Engineer: Which surface does this nanobody cover on the biotin operon repressor from Desulfoprunum benzoelyticum?

Target: MVEMLGEMLGEMLGETRYAILSRIQQNPEITTVKLAQELGLSTTAVEKQIGLLKEQGYLKRVGPAKGGHWQVVAG

Starting binder: QVQLQESGGGLVQAGGSLRVSCAASGRTSSIQLTAWFRQAPGKEREFLAAMNRLGSTRYGDSVRGRFTISRDYAKNSVDLQLDGLRPEDTAVYYCAALVRIDYGTGYTREVYWGQGTQVTVSS

This is the structural model for those sequences.
């Protein structure tokens, strides 16, 4: 049971990460509010995942402090 | 160090609805995934639905479209809405939590179970 639920958790987290990157690639200016709405997640959850994706090198912020956009870094 | 308590079970007529709730106490920040299972007499426990800390959900094939997992922030619970109930949905419904346990240089995971709540669907 621990192994089954652990694998399920890993798959769910990977799917969430992929969905965020895919949406950003389609709309680099998407807000975290819109992302959260589209994915059925809280804005806090989306912000945390974006932070992790930036730290891991999959995503970076480009442009001025306001009005910039996201860039998906190819894995 | 996590305790789970299910509630909301009962007797309902076929076609009816129930909401079962899983209240967690103790080190609840350690819960990574909350899941619902059920077990009918003479059968193995069946996975129904799960929700992680991010709010992402997963459903078992047999209940997709009829059952909905959600978080109730007012009750601090993970609930399962049971719609379109049939006599074959009669079972004990169990809540499970996948918990992360840290021990210095690493971590492990454990599953904690509630005691279950009976759902009985009459024809």
């Amino acid at each position: 049971m621990v192994e089954m639920l652990g694998e399920m958790l890993g798959e769910m987290l990977g799917e969430t990460r992929y969905a965020i990157l895919s949406r950003i690639q389609q709309n680099p200016e998407i807000t975290t509010v819109k992302l959260a709405q589209e994915l059925g997640l809280s804005t806090t959850a989306v912000e945390k995942q974006i932070g992790l994706l930036k730290e891991q090198g999959y995503l970076k912020r480009v442009g001025p402090a306001k009005g910039g956009h996201w860039q998906v870094v190819a894995g | 160090q996590v305790q789970l308590q299910e509630s909301g079970g009962g007797l309902v007529q076929a076609g009816g609805s129930l909401r079962v709730s899983c209240a967690a106490s103790g080190r609840t920040s350690s819960i990574q995934l909350t899941a619902w299972f059920r077990q009918a007499p003479g059968k193995e426990r069946e996975f129904l639905a799960a929700m992680n800390r991010l709010g992402s959900t997963r459903y078992g094939d047999s209940v997709r479209g009829r059952f909905t997992i959600s978080r109730d922030y007012a009750k601090n619970s993970v609930d399962l809405q049971l719609d379109g109930l049939r006599p074959e949905d009669t079972a004990v419904y169990y809540c499970a939590a996948l918990v992360r346990i840290d021990y210095g240089t690493g971590y492990t995971r454990e599953v904690y179970w509630g005691q279950g709540t009976q759902v009985t669907v009459s024809s």

Analyst: Mainly a hydrophobic helical face near the target's N terminus, including Leu5, Met8, Leu9 and Met12. The binder meets it with framework residues and all three CDR loops. Numbering is sequential along each chain. Every structure here is modelled, and every outcome is predicted rather than measured.

Engineer: Could Q32S/G55D cost the binder some grip?

Analyst: No, the predicted grip tightens, making this candidate the incumbent, our best so far. In CDR1, Ser32 keeps Gln32's contact with target Leu9 and adds hydrogen bonds to the target's Ala74 backbone and, through its own backbone, Tyr58. Binder Asp55 finds no steady partner. Elsewhere, binder Arg53 gains target Gln56 and Gly57, while binder Leu54 leaves target Ala45 and Gln49. The smaller serine may let the loops reseat, though neither replacement is isolated.

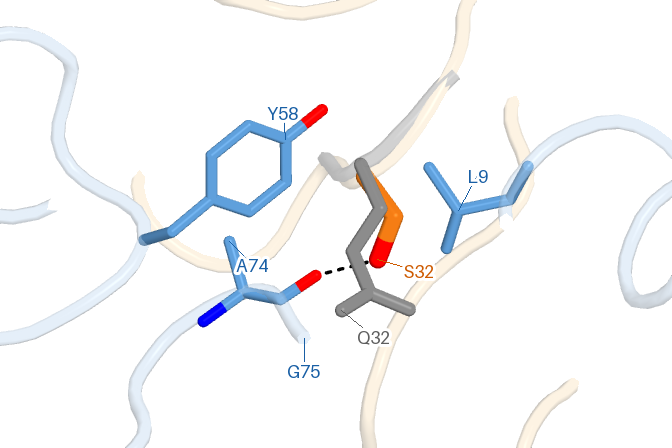
Q32S, old side chain gray and new orange, with target Leu9, Tyr58 and Ala74 in blue. Throughout, dashed lines are the polar contacts of just the one model drawn; the discussion ignores those that don't recur across predictions.

Engineer: I only have budget for improvements. Does R100T/Y107I/E110D qualify?

Analyst: It doesn't; predicted binding falls sharply. In the incumbent's CDR3, Arg100 hydrogen-bonds to target Gln25 and the Val72 backbone, and binder Tyr107 rests against that glutamine. Threonine probably cannot span those partners, but the candidate has no reliable model to show it.

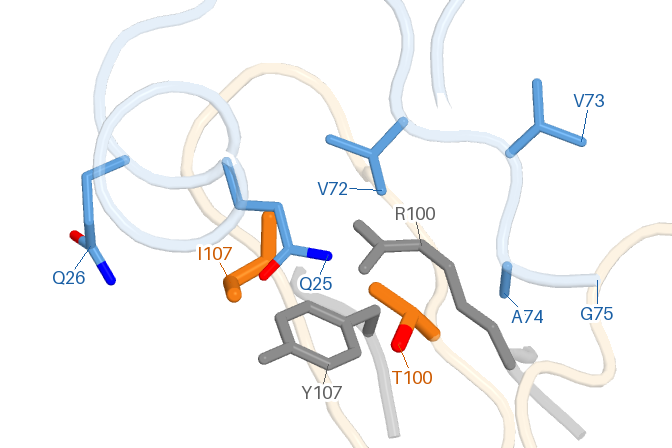
R100T/Y107I with target Gln25 and Val72.

Engineer: True or false: I31T/A35V/R53I would outperform the incumbent.

Analyst: False, it is predicted to underperform badly, with its placement uncertain. Binder Ile31 and Ala35 only graze the target, whereas Arg53 in CDR2 hydrogen-bonds to the target's Gln56 backbone. Isoleucine's side chain cannot do that, which may contribute.

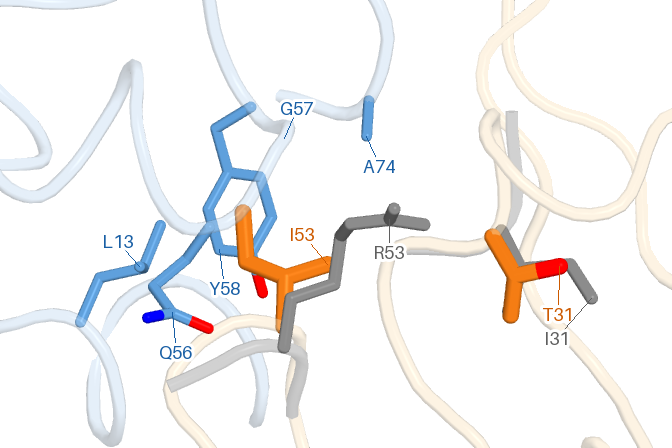
R53I/I31T with target Gln56, Tyr58 and Ala74.

Engineer: Would you keep S29D/I31L/Y107F or drop it?

Analyst: Keep it; predicted binding improves, and it becomes the incumbent. Binder positions 29 and 31 still just brush the target around Ala74, and binder Phe107 lies against target Gln25 as tyrosine does. These contacts don't explain the gain.

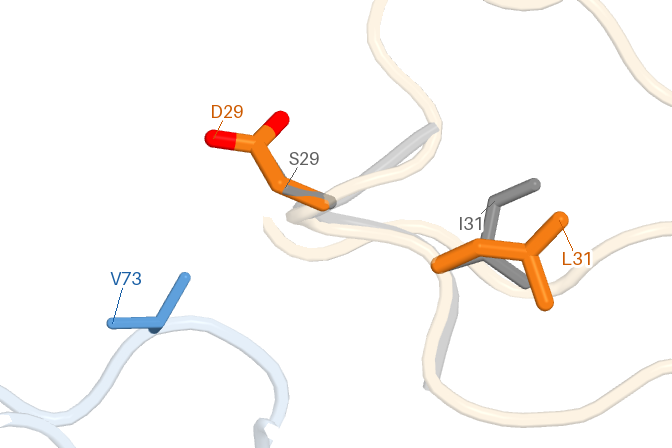
S29D/I31L with target Val73.

Engineer: Hypothetically, would R100Y/E110I make binding worse or better?

Analyst: Far worse, the prediction says, with no dependable arrangement. Binder Glu110 hardly reaches target Val2, but binder Arg100 runs along target Val72 to Ala74. A rigid tyrosine probably cannot reproduce arginine's flexible reach and hydrogen bonds.

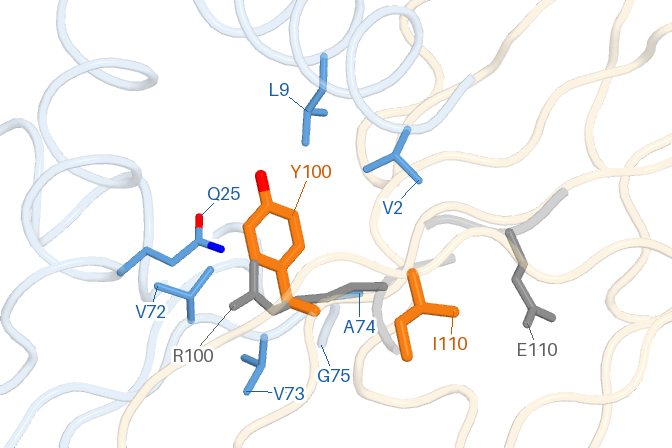
R100Y/E110I with target Val2, Gln25 and Val72.

Engineer: Could A35H/L54Y loosen the grip?

Analyst: Yes, the predicted grip loosens greatly. The incumbent's Leu54, in CDR2, nestles among target Leu13, Arg17, Leu52, Gln56 and Tyr58. Tyrosine may overfill that pocket, or histidine may crowd target Leu5; there is no trustworthy structure to settle it.

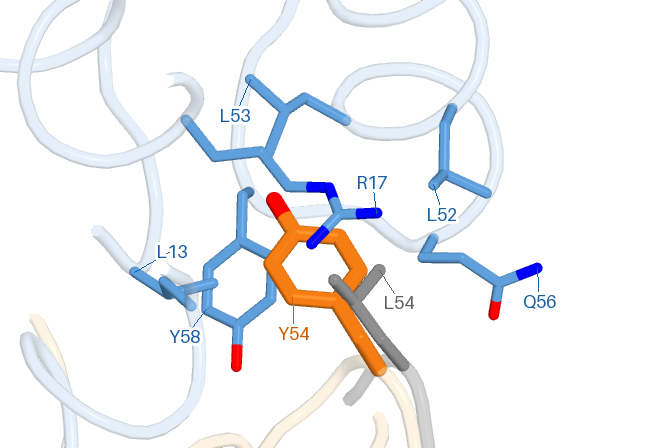
L54Y with target Leu13, Leu52 and Tyr58.

Engineer: Does S32R/L33D/L54D earn a place in my budget?

Analyst: It doesn't; computed binding plunges, and no clear fit emerges. The incumbent's Leu33 covers target Leu5 and Met12. Swapping it and binder Leu54 for aspartates would put charges against greasy surfaces, probably at a heavy cost in lost hydration.

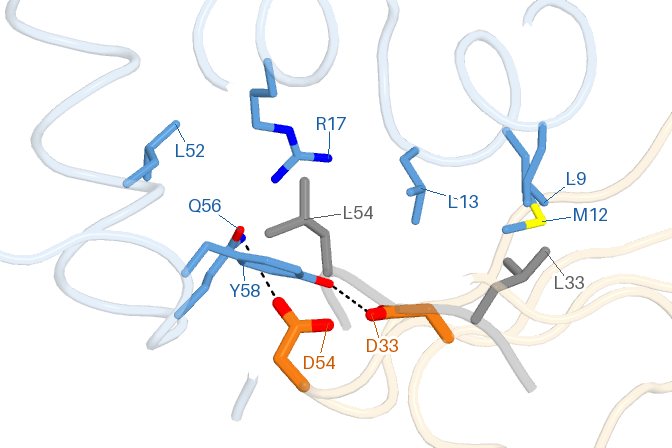
L33D/L54D with target Met12, Leu13 and Leu52.

Engineer: True or false: S32R/L33I/L54F would beat the incumbent.

Analyst: False, it is expected to trail far behind, and cannot be placed reliably. Both binder leucines give way to hydrophobic residues, so greasiness alone seems insufficient. Their shapes may fit poorly, or arginine may be too large for binder Ser32's spot.

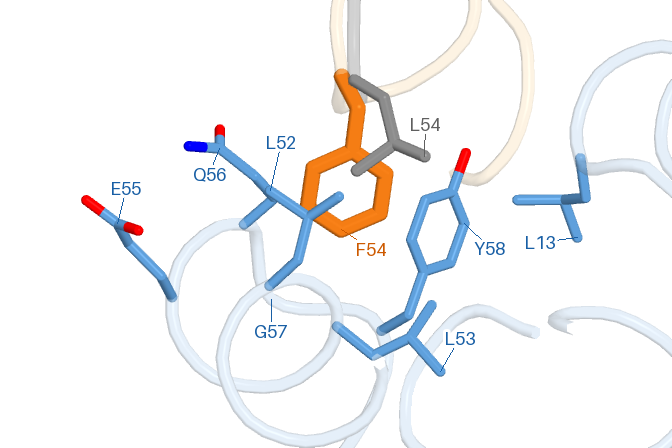
L54F with target Leu13, Leu52 and Tyr58.

Engineer: Keep or drop S32D/L33Y/L54K?

Analyst: Drop it; predicted binding suffers severely. The new contacts are unknown, but a bulky ring replaces binder Leu33 against the helix, and charges arrive beside target Leu9 and Leu13. Any of these could disrupt packing.

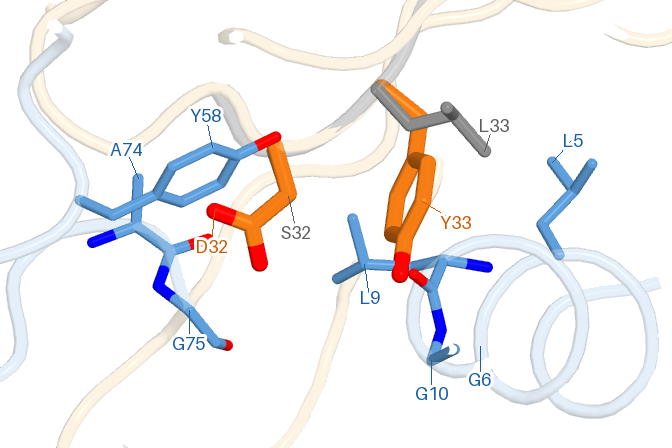
L33Y/S32D with target Leu5, Leu9 and Tyr58.

Engineer: Would S32A/R58K make things worse or better?

Analyst: Worse, as modelled. Binder Ala32 keeps the backbone bond to target Tyr58 but has no hydroxyl for target Ala74. In CDR2, Lys58 still covers target Met8 and Met12, yet lacks arginine's salt bridge to target Glu11. Either missing polar link could explain the decline.

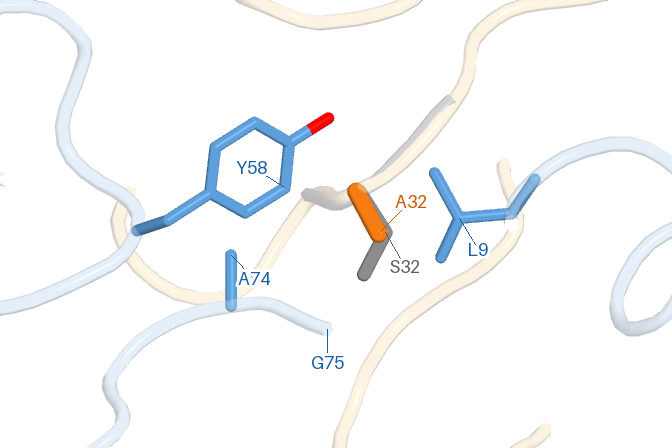
S32A with target Leu9, Tyr58 and Ala74.

Engineer: Could S56L/R58I/L98F weaken the hold?

Analyst: Yes, the predicted hold weakens drastically, leaving no settled complex. Binder Ser56 only skims target Met12, but isoleucine cannot replace binder Arg58's salt bridge. Phenylalanine may also be too bulky where the binder's Leu98, in CDR3, meets target Leu5 and Leu9.

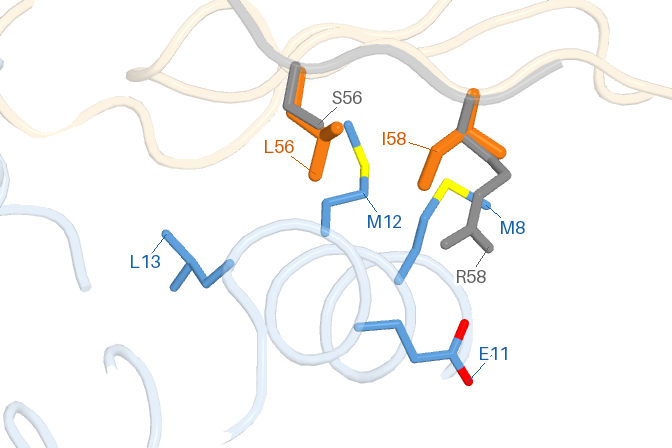
R58I/S56L with target Met8, Glu11 and Met12.

Engineer: Does S32M/E110Y/V111W qualify for my budget?

Analyst: It doesn't; computed binding drops steeply, and the geometry is doubtful. Methionine lacks binder Ser32's hydroxyl, and tryptophan may be too big where the binder's Val111, in CDR3, rests on target Val2 and Leu5.

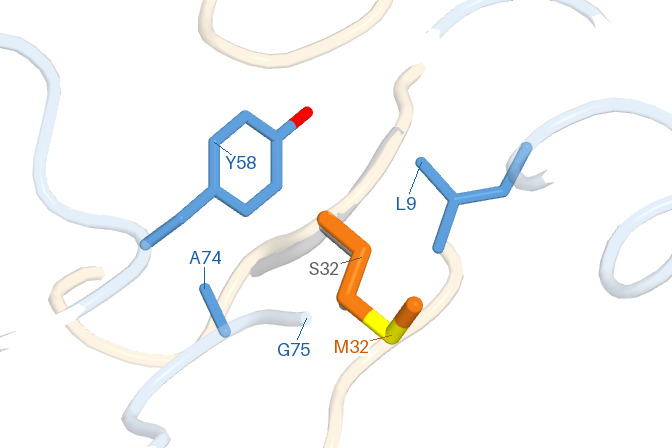
S32M with target Leu9, Tyr58 and Ala74.

Engineer: True or false: S32Q/F107Y/R109L would outperform the incumbent.

Analyst: False, it is predicted to do much worse, without a credible fit. Binder positions 32 and 107 revert to their starting residues, undoing part of each earlier improvement. Leucine's side chain also cannot make the hydrogen bond that the binder's Arg109, in CDR3, gives to the target's Gly75 backbone. Any of the three may contribute.

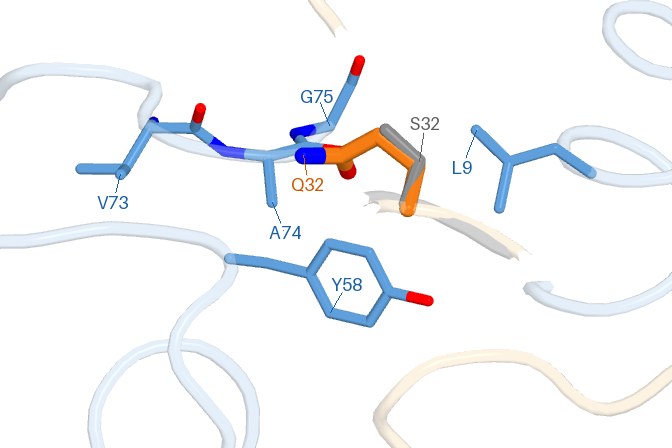
S32Q with target Leu9, Tyr58 and Ala74.

Engineer: Would you keep S32Q/N52F/R109N or drop it?

Analyst: Drop it; modelled binding suffers heavily, and its position is unclear. The hydrogen bonds from binder Ser32 and Arg109 are again at risk, since glutamine is longer than serine and asparagine shorter than arginine. Phenylalanine might also crowd target Met12, which the binder's Asn52 touches from CDR2.

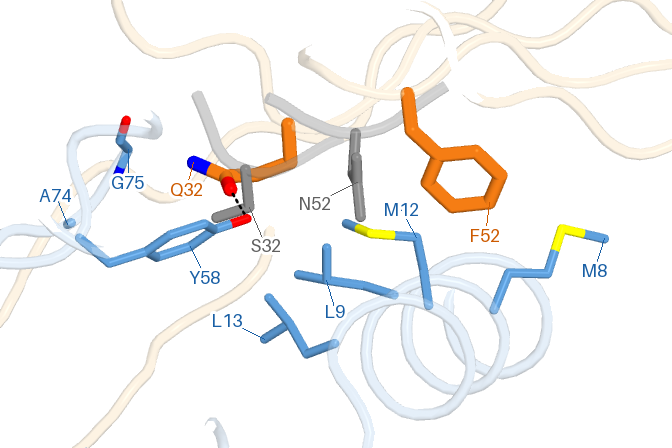
S32Q/N52F with target Leu9, Met12 and Ala74.

Engineer: Hypothetically, would S30Y/S32F/R100S be worse or better?

Analyst: Much worse in the prediction, with no convincing arrangement. Binder Ser30 is peripheral, but binder Ser32 and Arg100 both hydrogen-bond to the target's C-terminal backbone. Phenylalanine has no hydroxyl, and serine at 100 is probably too short, so both links may be lost.

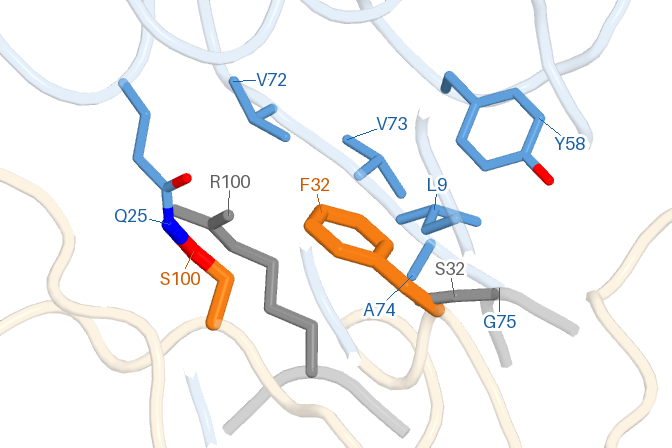
S32F/R100S with target Gln25, Val72 and Ala74.

Engineer: Could A50L/R53T/V111W cost the binder some grip?

Analyst: Yes, the predicted grip slackens greatly, and the new contacts are uncertain. Larger side chains replace binder Ala50 against target Met12 and binder Val111 against target Leu5, possibly pushing the helix away. Threonine probably falls short of binder Arg53's reach to target Gln56.

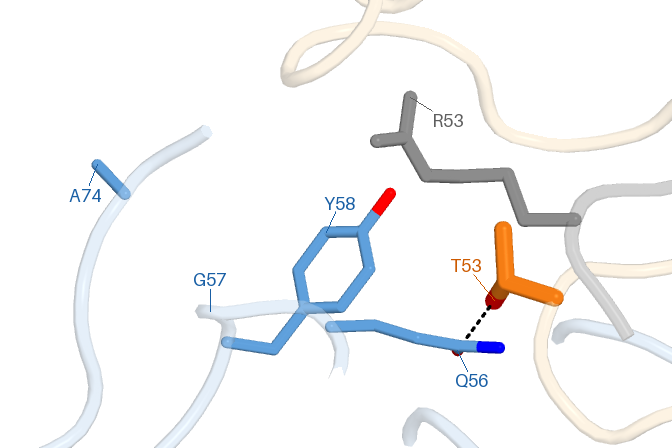
R53T with target Gln56, Gly57 and Tyr58.

Engineer: Which candidate is best overall?

Analyst: The incumbent, carrying S29D/I31L/Q32S/G55D/Y107F. It is predicted to bind far better than the starting binder, with a confidently modelled interface.

Final binder: QVQLQESGGGLVQAGGSLRVSCAASGRTDSLSLTAWFRQAPGKEREFLAAMNRLDSTRYGDSVRGRFTISRDYAKNSVDLQLDGLRPEDTAVYYCAALVRIDYGTGFTREVYWGQGTQVTVSS

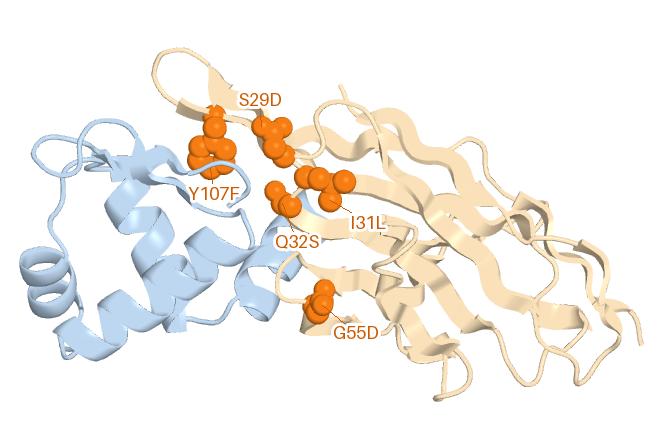
The final complex, target pale blue and binder pale orange, with the side chains that differ from the start as orange spheres.

Engineer: So what does this target want from a binder?

Analyst: The predictions favor a closely fitted hydrophobic cover for the N-terminal helix, supplied by binder Leu33, Ala50, Leu98 and Val111 with framework Phe37, Phe47 and Trp113. Binder Leu54 fills the neighboring pocket.

Around that, they favor polar side chains of suitable length. The binder's small Ser32 and long Arg53, Arg100 and Arg109 hydrogen-bond to the target's backbone, while binder Arg58 pairs with target Glu11.

They disfavor candidates that put charge or extra bulk into the hydrophobic contacts, or that give up that serine or those arginines. Because the replacements always come in groups, each position's individual preference remains an inference.